Nanobody design against shikimate dehydrogenase (NADP(+))

Target sequence: MDKYGLIGYPLGHSFSIGYFNEKFENEHINAQYINFEIPSIEDFKEVVDANPQLRGLNVTIPYKEQVIPYLDSLSPEAKAIGAVNVIRVTHKGNKTILKGFNSDVIGFTRSIEPLLERHHKKALILGTGGASKAINYGLKSLGLETKFVSRTKRADALTYEEITPEIIHEYNVIINCTPLGMYPNTDVCPTLPYEAMDSHTLLYDLLYNPDETLFMAKGREQGAVVKNGLEMLLLQAFASWEFWEGDEQR

Starting nanobody, numbered sequentially rather than by an antibody scheme: EVQLLESGGGEVQPGGSLRLSCAASGFTLEYSIMSWYRQAPGKQREWVSTIFPGDITSYAESVKGRFTISRDNAKNTLYLQMSSLRAEDTAVYYCAKHDGLRPFRLGNQEADYWGQGTLVTVKP

The predicted pose of the binder on its target:
Amino acid sequence: MDKYGLIGYPLGHSFSIGYFNEKFENEHINAQYINFEIPSIEDFKEVVDANPQLRGLNVTIPYKEQVIPYLDSLSPEAKAIGAVNVIRVTHKGNKTILKGFNSDVIGFTRSIEPLLERHHKKALILGTGGASKAINYGLKSLGLETKFVSRTKRADALTYEEITPEIIHEYNVIINCTPLGMYPNTDVCPTLPYEAMDSHTLLYDLLYNPDETLFMAKGREQGAVVKNGLEMLLLQAFASWEFWEGDEQR
Amino acid sequence: EVQLLESGGGEVQPGGSLRLSCAASGFTLEYSIMSWYRQAPGKQREWVSTIFPGDITSYAESVKGRFTISRDNAKNTLYLQMSSLRAEDTAVYYCAKHDGLRPFRLGNQEADYWGQGTLVTVKP
């Protein structure tokens, strides 16, 4: 029985467990998908060593960057992004080969691209963590200029206090990569001049619980187009499977 | 064998509430992608709401804030709590299951298994 799983900490019920295990049942694949809740990245080697039937992993918070030193190679995209959410595990003789990929960028770009119009030239990325790196890479690959926004002063980012109505009009694609508004704390959102938004504004929230976040609701009230991260979640799961089934020689 | 049995339909006044149930058998509800659809007289069937593994939910624009999809995994039962009902909500409501084999997109009308439906009538 082949084994797949999710590496992270803490882990609860995940979309991926249900999605992949139902896929295996429906397609008659002799495999299972489980959580590998490890409190420290140093436990990663034991996950691999203790599971000789392991064929693939997803990686989530906080390990998307920390796992990289443990891998034998990265795809060009994962290397450029600097974060991994998919690991293909290949057994060649007595060797275990670990290759890292990023399916988050695939899920993001495929979900946002149909919503982009000719006037969408520049984007704000709210937050600076591992997910925001994939978003930044994806936006640039779609031809947009990007600017990070953080709560603290940084040379490479705006602070929220620096965001004016003029900046909102110029950077009219705004991606929330922060946990603000995620269940159960649904009554908060990033601090922005929402009243400056209009029908040219596209708000994309990486969150998907609740279905409509306060960030999205405030933008929609001003006529903005809004999108949550649920399609990104679904598409990255589909792409993860394709990476695990990919050509082992590469 | 996958079976889906809806119940809880009936007549209600405008502004009223109903809770629909869908008893599921032949599979584990907790791991499944489950939806409610509805079909008003003379109209095409439309998507209402979906619940995913991990209790992630999504709603059609016409029902946001008024309808809540949920499930009780111990009872293998899917629910649709409807409130602030309007005449436009009059329809046959269907419980549906999606296989995890296909690319799934929100608002897709494809479902693999369907219940028989339960009628909801909101009086004028």

All structures and binding outcomes here are computed predictions, and none comes from an experiment.

Step 1. F104S, in the binder's CDR3, is predicted to leave binding about the same. F104 rests against target L234, whereas the serine only grazes target E231. Binder R105 loses its salt bridge to E231, binder I56 gains target F15, and binder L101 moves from target E27 to Y19. These changes may offset one another, and the starting design stays.

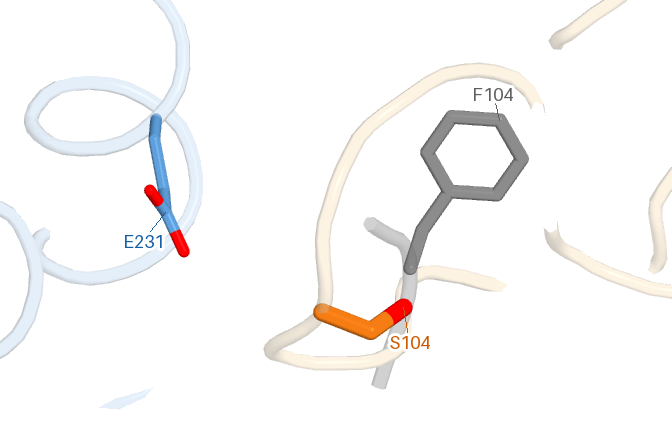
F104S near target E231, with the old binder laid onto the new pose, the old side chain gray, the new one orange and the target blue. The close-ups each come from a single predicted structure, whose polar contacts are dashed; only those that persist from model to model count as bonds in the text.

Step 2. R105F, also in CDR3, makes little difference to predicted binding and is not kept. The salt bridge to target E231 gives way to a ring lying against target L234, L235 and F238. Binder P103 and L106 lose their hold on target F238 and L230 respectively, while binder I56 and L101 find new partners. Hydrophobic packing seems able to stand in for the charge pair, with no net gain.

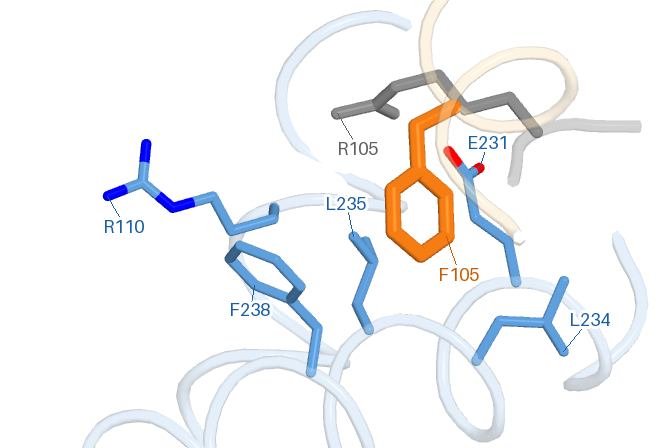
R105F with target R110, E231, L234, L235 and F238.

Step 3. P53L, in CDR2, is predicted to diminish binding greatly and is dropped. The proline sits against F15 and G18 on a target helix, but the leucine variant cannot be placed reliably. Its branched side chain may fit poorly so close to the helix, though there are no new contacts to confirm this.

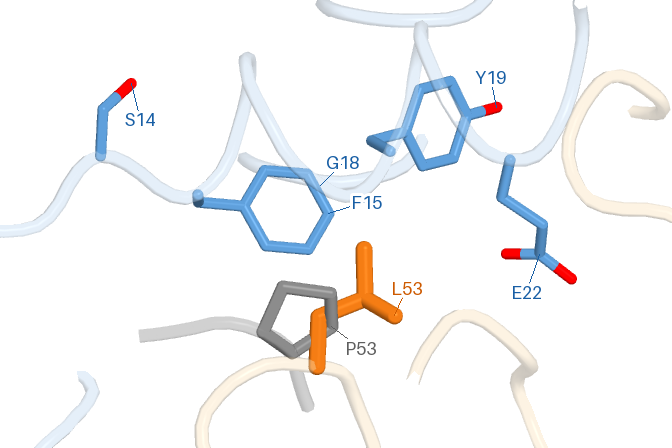
P53L with target S14, F15, G18, Y19 and E22.

Step 4. With S32K + F52M + L106V, the nanobody is predicted to bind far more weakly. Beforehand, S32 in CDR1 hydrogen-bonds to target E22, F52 in CDR2 lies against target F15, L230 and L234, and L106 in CDR3 also touches L230. The variant has no dependable binding pose, and the loss cannot be pinned on any one mutation. All three are discarded.

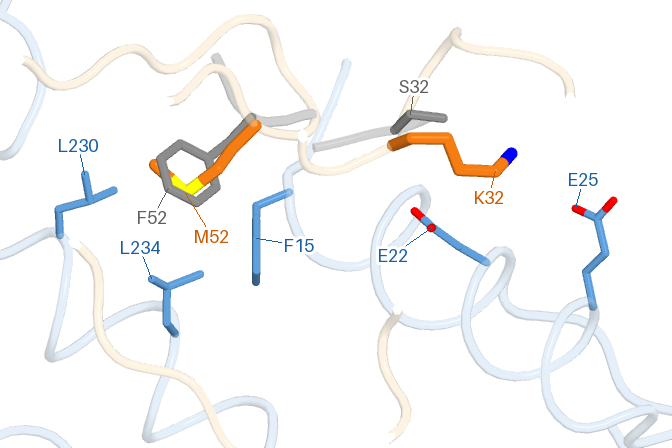
F52M and S32K with target F15, E22, E25, L230 and L234.

Step 5. S32A is predicted to boost binding and gives the best design so far. The hydrogen bond to target E22 goes, leaving the alanine in only faint contact, and binder I56 picks up target F15. The hydrogen bond is apparently worth little, perhaps because water serves the glutamate equally well, and a small nonpolar residue may let the neighbouring loops settle better.

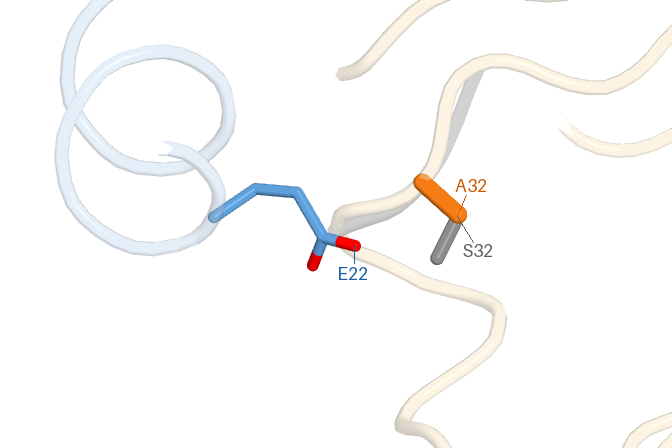
S32A beside target E22.

Step 6. Adding Y31R in CDR1 yields a design predicted to bind more tightly, and the mutation is carried forward. The tyrosine touches only target G18. The arginine keeps that contact, extends along target N21 and E22, and forms salt bridges with E22 and E25. A long, positive side chain plausibly suits these glutamates, which lie a helical turn apart. Elsewhere, binder D99 gains a backbone hydrogen bond to target N26 and binder L106 reaches target L234, while binder S58 loses its hydrogen bond to target D211.

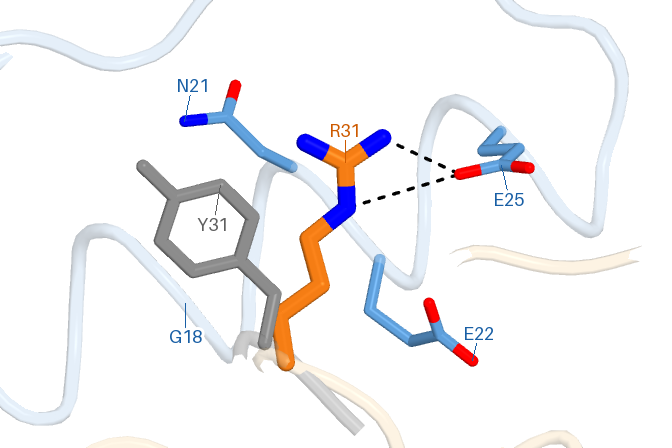
Y31R with target G18, N21, E22 and E25.

Step 7. P53D + R105L is predicted to diminish binding sharply, and neither mutation is kept. In the best design so far, binder R105 pairs with target E231, hydrogen-bonds to the backbone of target R110 and touches L235. No credible pose emerges for the variant. Leucine cannot make those polar bonds, and aspartate would bring a charge near target F15 and G18, so either change could be responsible.

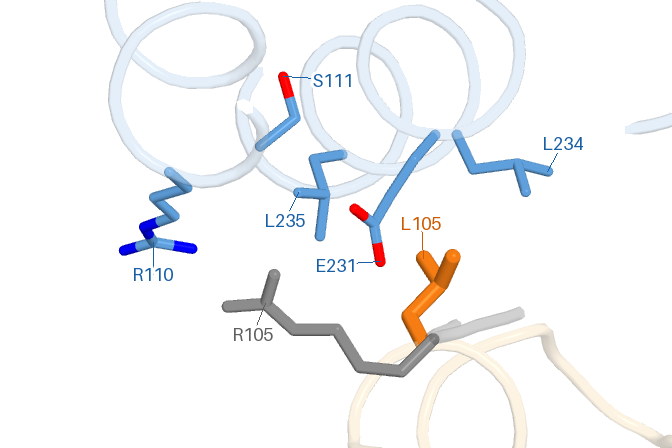
R105L, with the variant laid onto the earlier design's pose, near target R110, S111, E231, L234 and L235.

Step 8. The R105N variant is predicted to bind more weakly, so arginine stays. Asparagine holds none of the contacts with target R110, E231 and L235. Binder F104 also slips off target L234, although binder L101 trades target E27 for Y19 and L234. Together with step 2, this suggests that position 105 should engage the target, whether through charge or through packing.

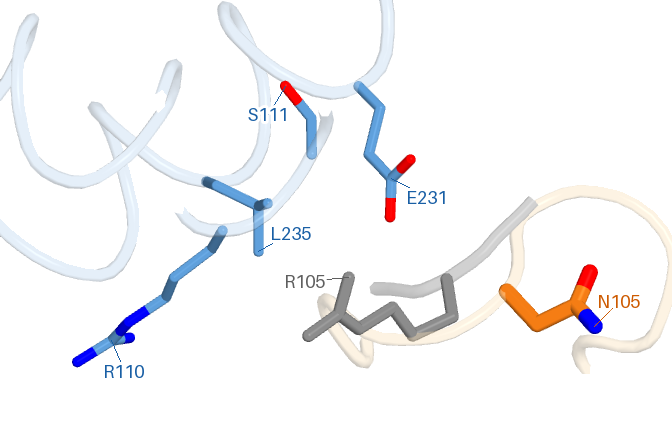
R105N with target R110, S111, E231 and L235.

Step 9. A32Y is predicted to diminish binding severely and is rejected. The alanine just brushes target E22, and with tyrosine the nanobody has no reliable placement. There is probably too little room for a ring against this helix, a reading that also fits the poor showing of the lysine-containing variant in step 4.

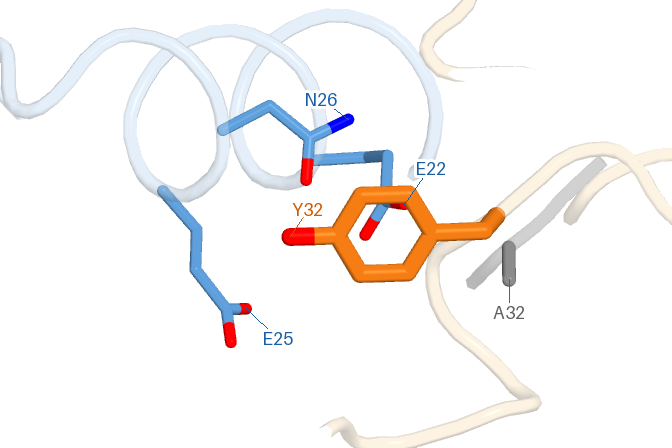
A32Y, with the variant laid onto the earlier design's pose, near target E22, E25 and N26.

Step 10. R31S + F52V + R105T leaves predicted binding roughly unchanged and is not adopted. S31 retains only target G18, V52 touches target F15 and L230 in place of L230 and L234, and T105 leans on target E231 without a salt bridge. Binder S58 regains its hydrogen bond to target D211 and the backbone of binder G100 bonds to target K23, while binder I56 loses F15. The new bonds may compensate, but the contacts do not fully explain why losing both arginines costs so little.

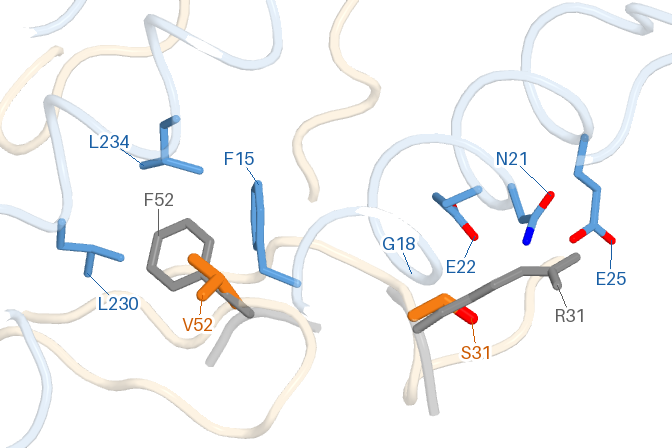
R31S and F52V with target F15, G18, N21, E22, E25, L230 and L234.

Step 11. D99N + P103H + F104S, all in CDR3, is predicted to boost binding, and the variant becomes the best design so far. N99 keeps the backbone hydrogen bond to target N26 and now also nestles against it. H103 only skims target F238, where the proline sat more closely. S104 leaves target L234 to hydrogen-bond with E231 and lie against both E231 and L235. Binder L101 gains target L234 and F238, and binder Y59 gains target D211, while binder R31 and P53 shed some packing. Since F104S was neutral in step 1, any benefit from it probably depends on its surroundings. This step alone cannot apportion the credit.

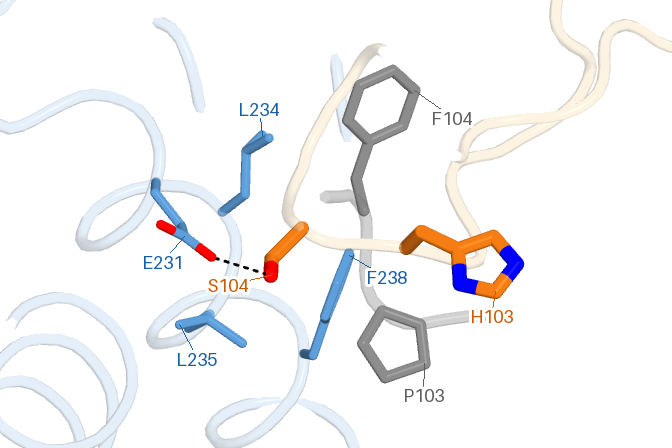
F104S and P103H with target E231, L234, L235 and F238.

Step 12. With P53M + R102K, the nanobody is predicted to bind more tightly, and both mutations are retained. M53 keeps target G18 and adds Y19, which binder I33 no longer touches. R102 has no lasting contact, and K102 comes only lightly against target F238. Flexible, unbranched methionine may fit where leucine did not, but the rest of the binder has changed since step 3, and the two mutations are not tested separately.

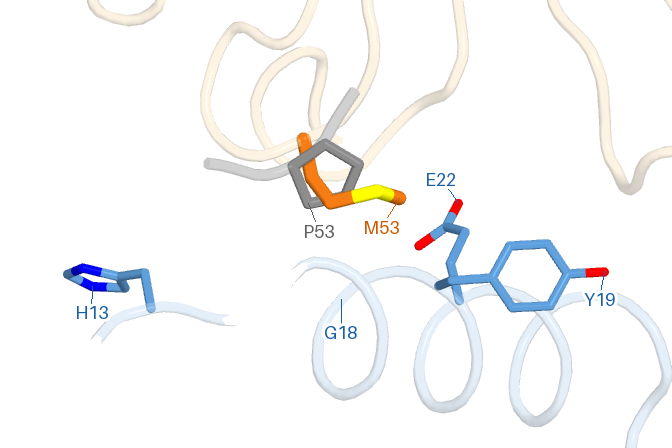
P53M with target H13, G18, Y19 and E22.

Step 13. S104F is predicted to diminish binding, so serine remains. Phenylalanine still lies against target E231 and L235 but cannot hydrogen-bond to the glutamate. This reversal isolates position 104 and suggests that the hydroxyl helps once the loop positions it for that bond, which did not form in step 1.

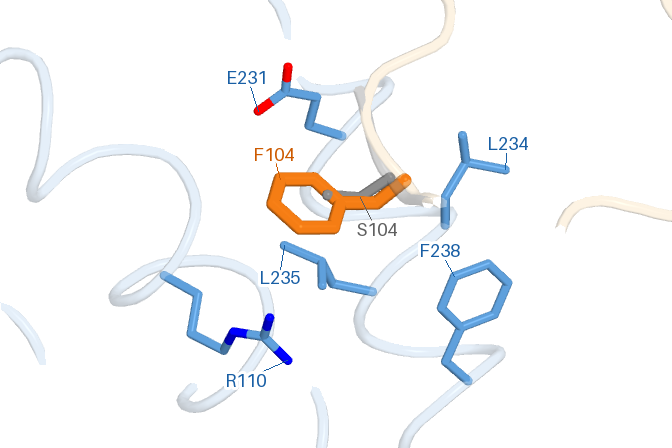
S104F with target R110, E231, L234, L235 and F238.

Step 14. F52H gives a nanobody predicted to bind much more weakly and is set aside. F52 spans target F15, L230 and L234, whereas the histidine variant finds no convincing pose. Valine was tolerated within the combination in step 10, so this patch seems to need a nonpolar side chain more than it needs a ring.

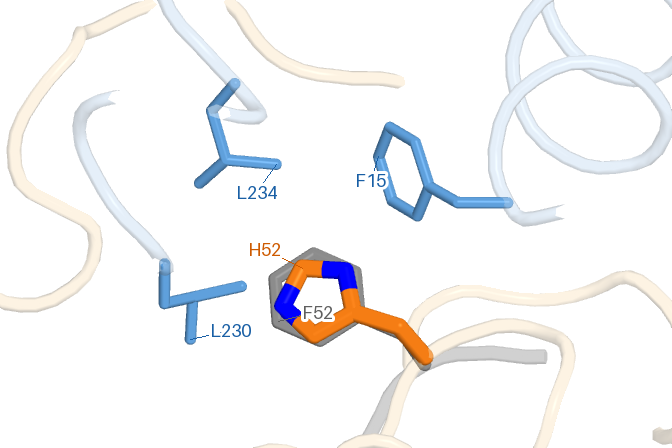
F52H with target F15, L230 and L234.

Step 15. H103L is predicted to diminish binding greatly, and histidine is retained. Both side chains make only glancing contact with target F238, so the contacts do not explain the drop.

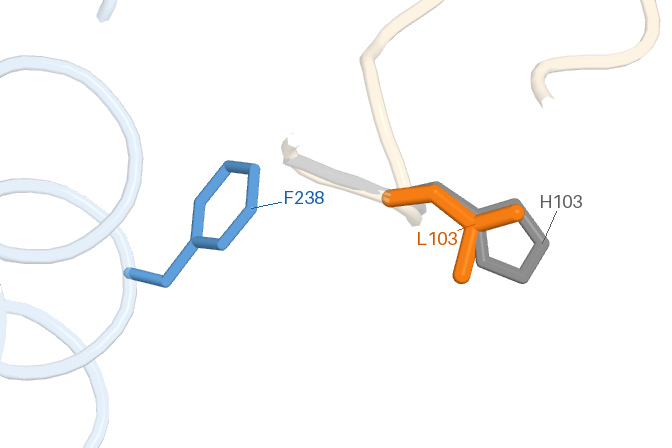
H103L beside target F238.

The best design overall comes from step 12 and carries Y31R + S32A + P53M + D99N + R102K + P103H + F104S. It is predicted to bind far more tightly than the starting nanobody, and its interface is modelled with confidence.

Final sequence: EVQLLESGGGEVQPGGSLRLSCAASGFTLERAIMSWYRQAPGKQREWVSTIFMGDITSYAESVKGRFTISRDNAKNTLYLQMSSLRAEDTAVYYCAKHNGLKHSRLGNQEADYWGQGTLVTVKP

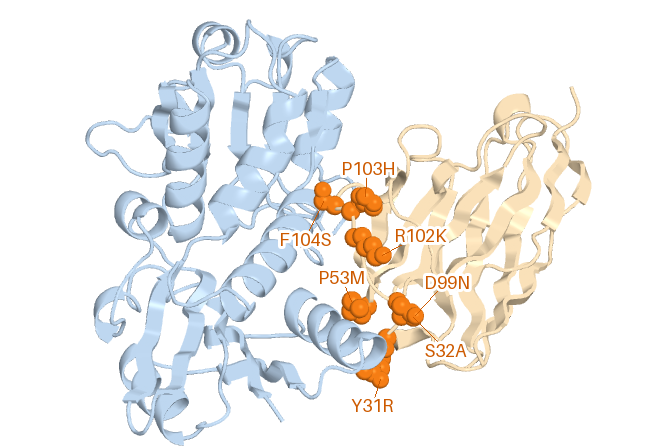
The whole final complex, with the target pale blue, the binder pale orange and the side chains that differ from the start shown as orange spheres.

For this target, the predictions favor a nonpolar centre flanked by partners for its acidic residues. At the centre, binder F52 covers target F15, L230 and L234, binder M53 lies on target G18 and Y19, binder I56 meets target F15 and Y208, and binder L101 meets target L234 and F238. On one flank, the predictions favor arginine at binder position 31 to pair with target E22 and E25, and a small residue at 32, with binder N99 holding target N26 nearby. On the other, they favor serine at 104 to hydrogen-bond with target E231, and a residue at 105 that stays engaged, as arginine does through its salt bridge to E231. Framework residues E61 and K64 add salt bridges to target R220 and D211 respectively, though neither is tested by mutation.

The predictions disfavor a bulky residue at binder position 32, histidine at 52, leucine at 53 or 103, asparagine at 105, and phenylalanine at 104 once serine can make its hydrogen bond. Aspartate at 53 is also suspect, although it appears only alongside another mutation.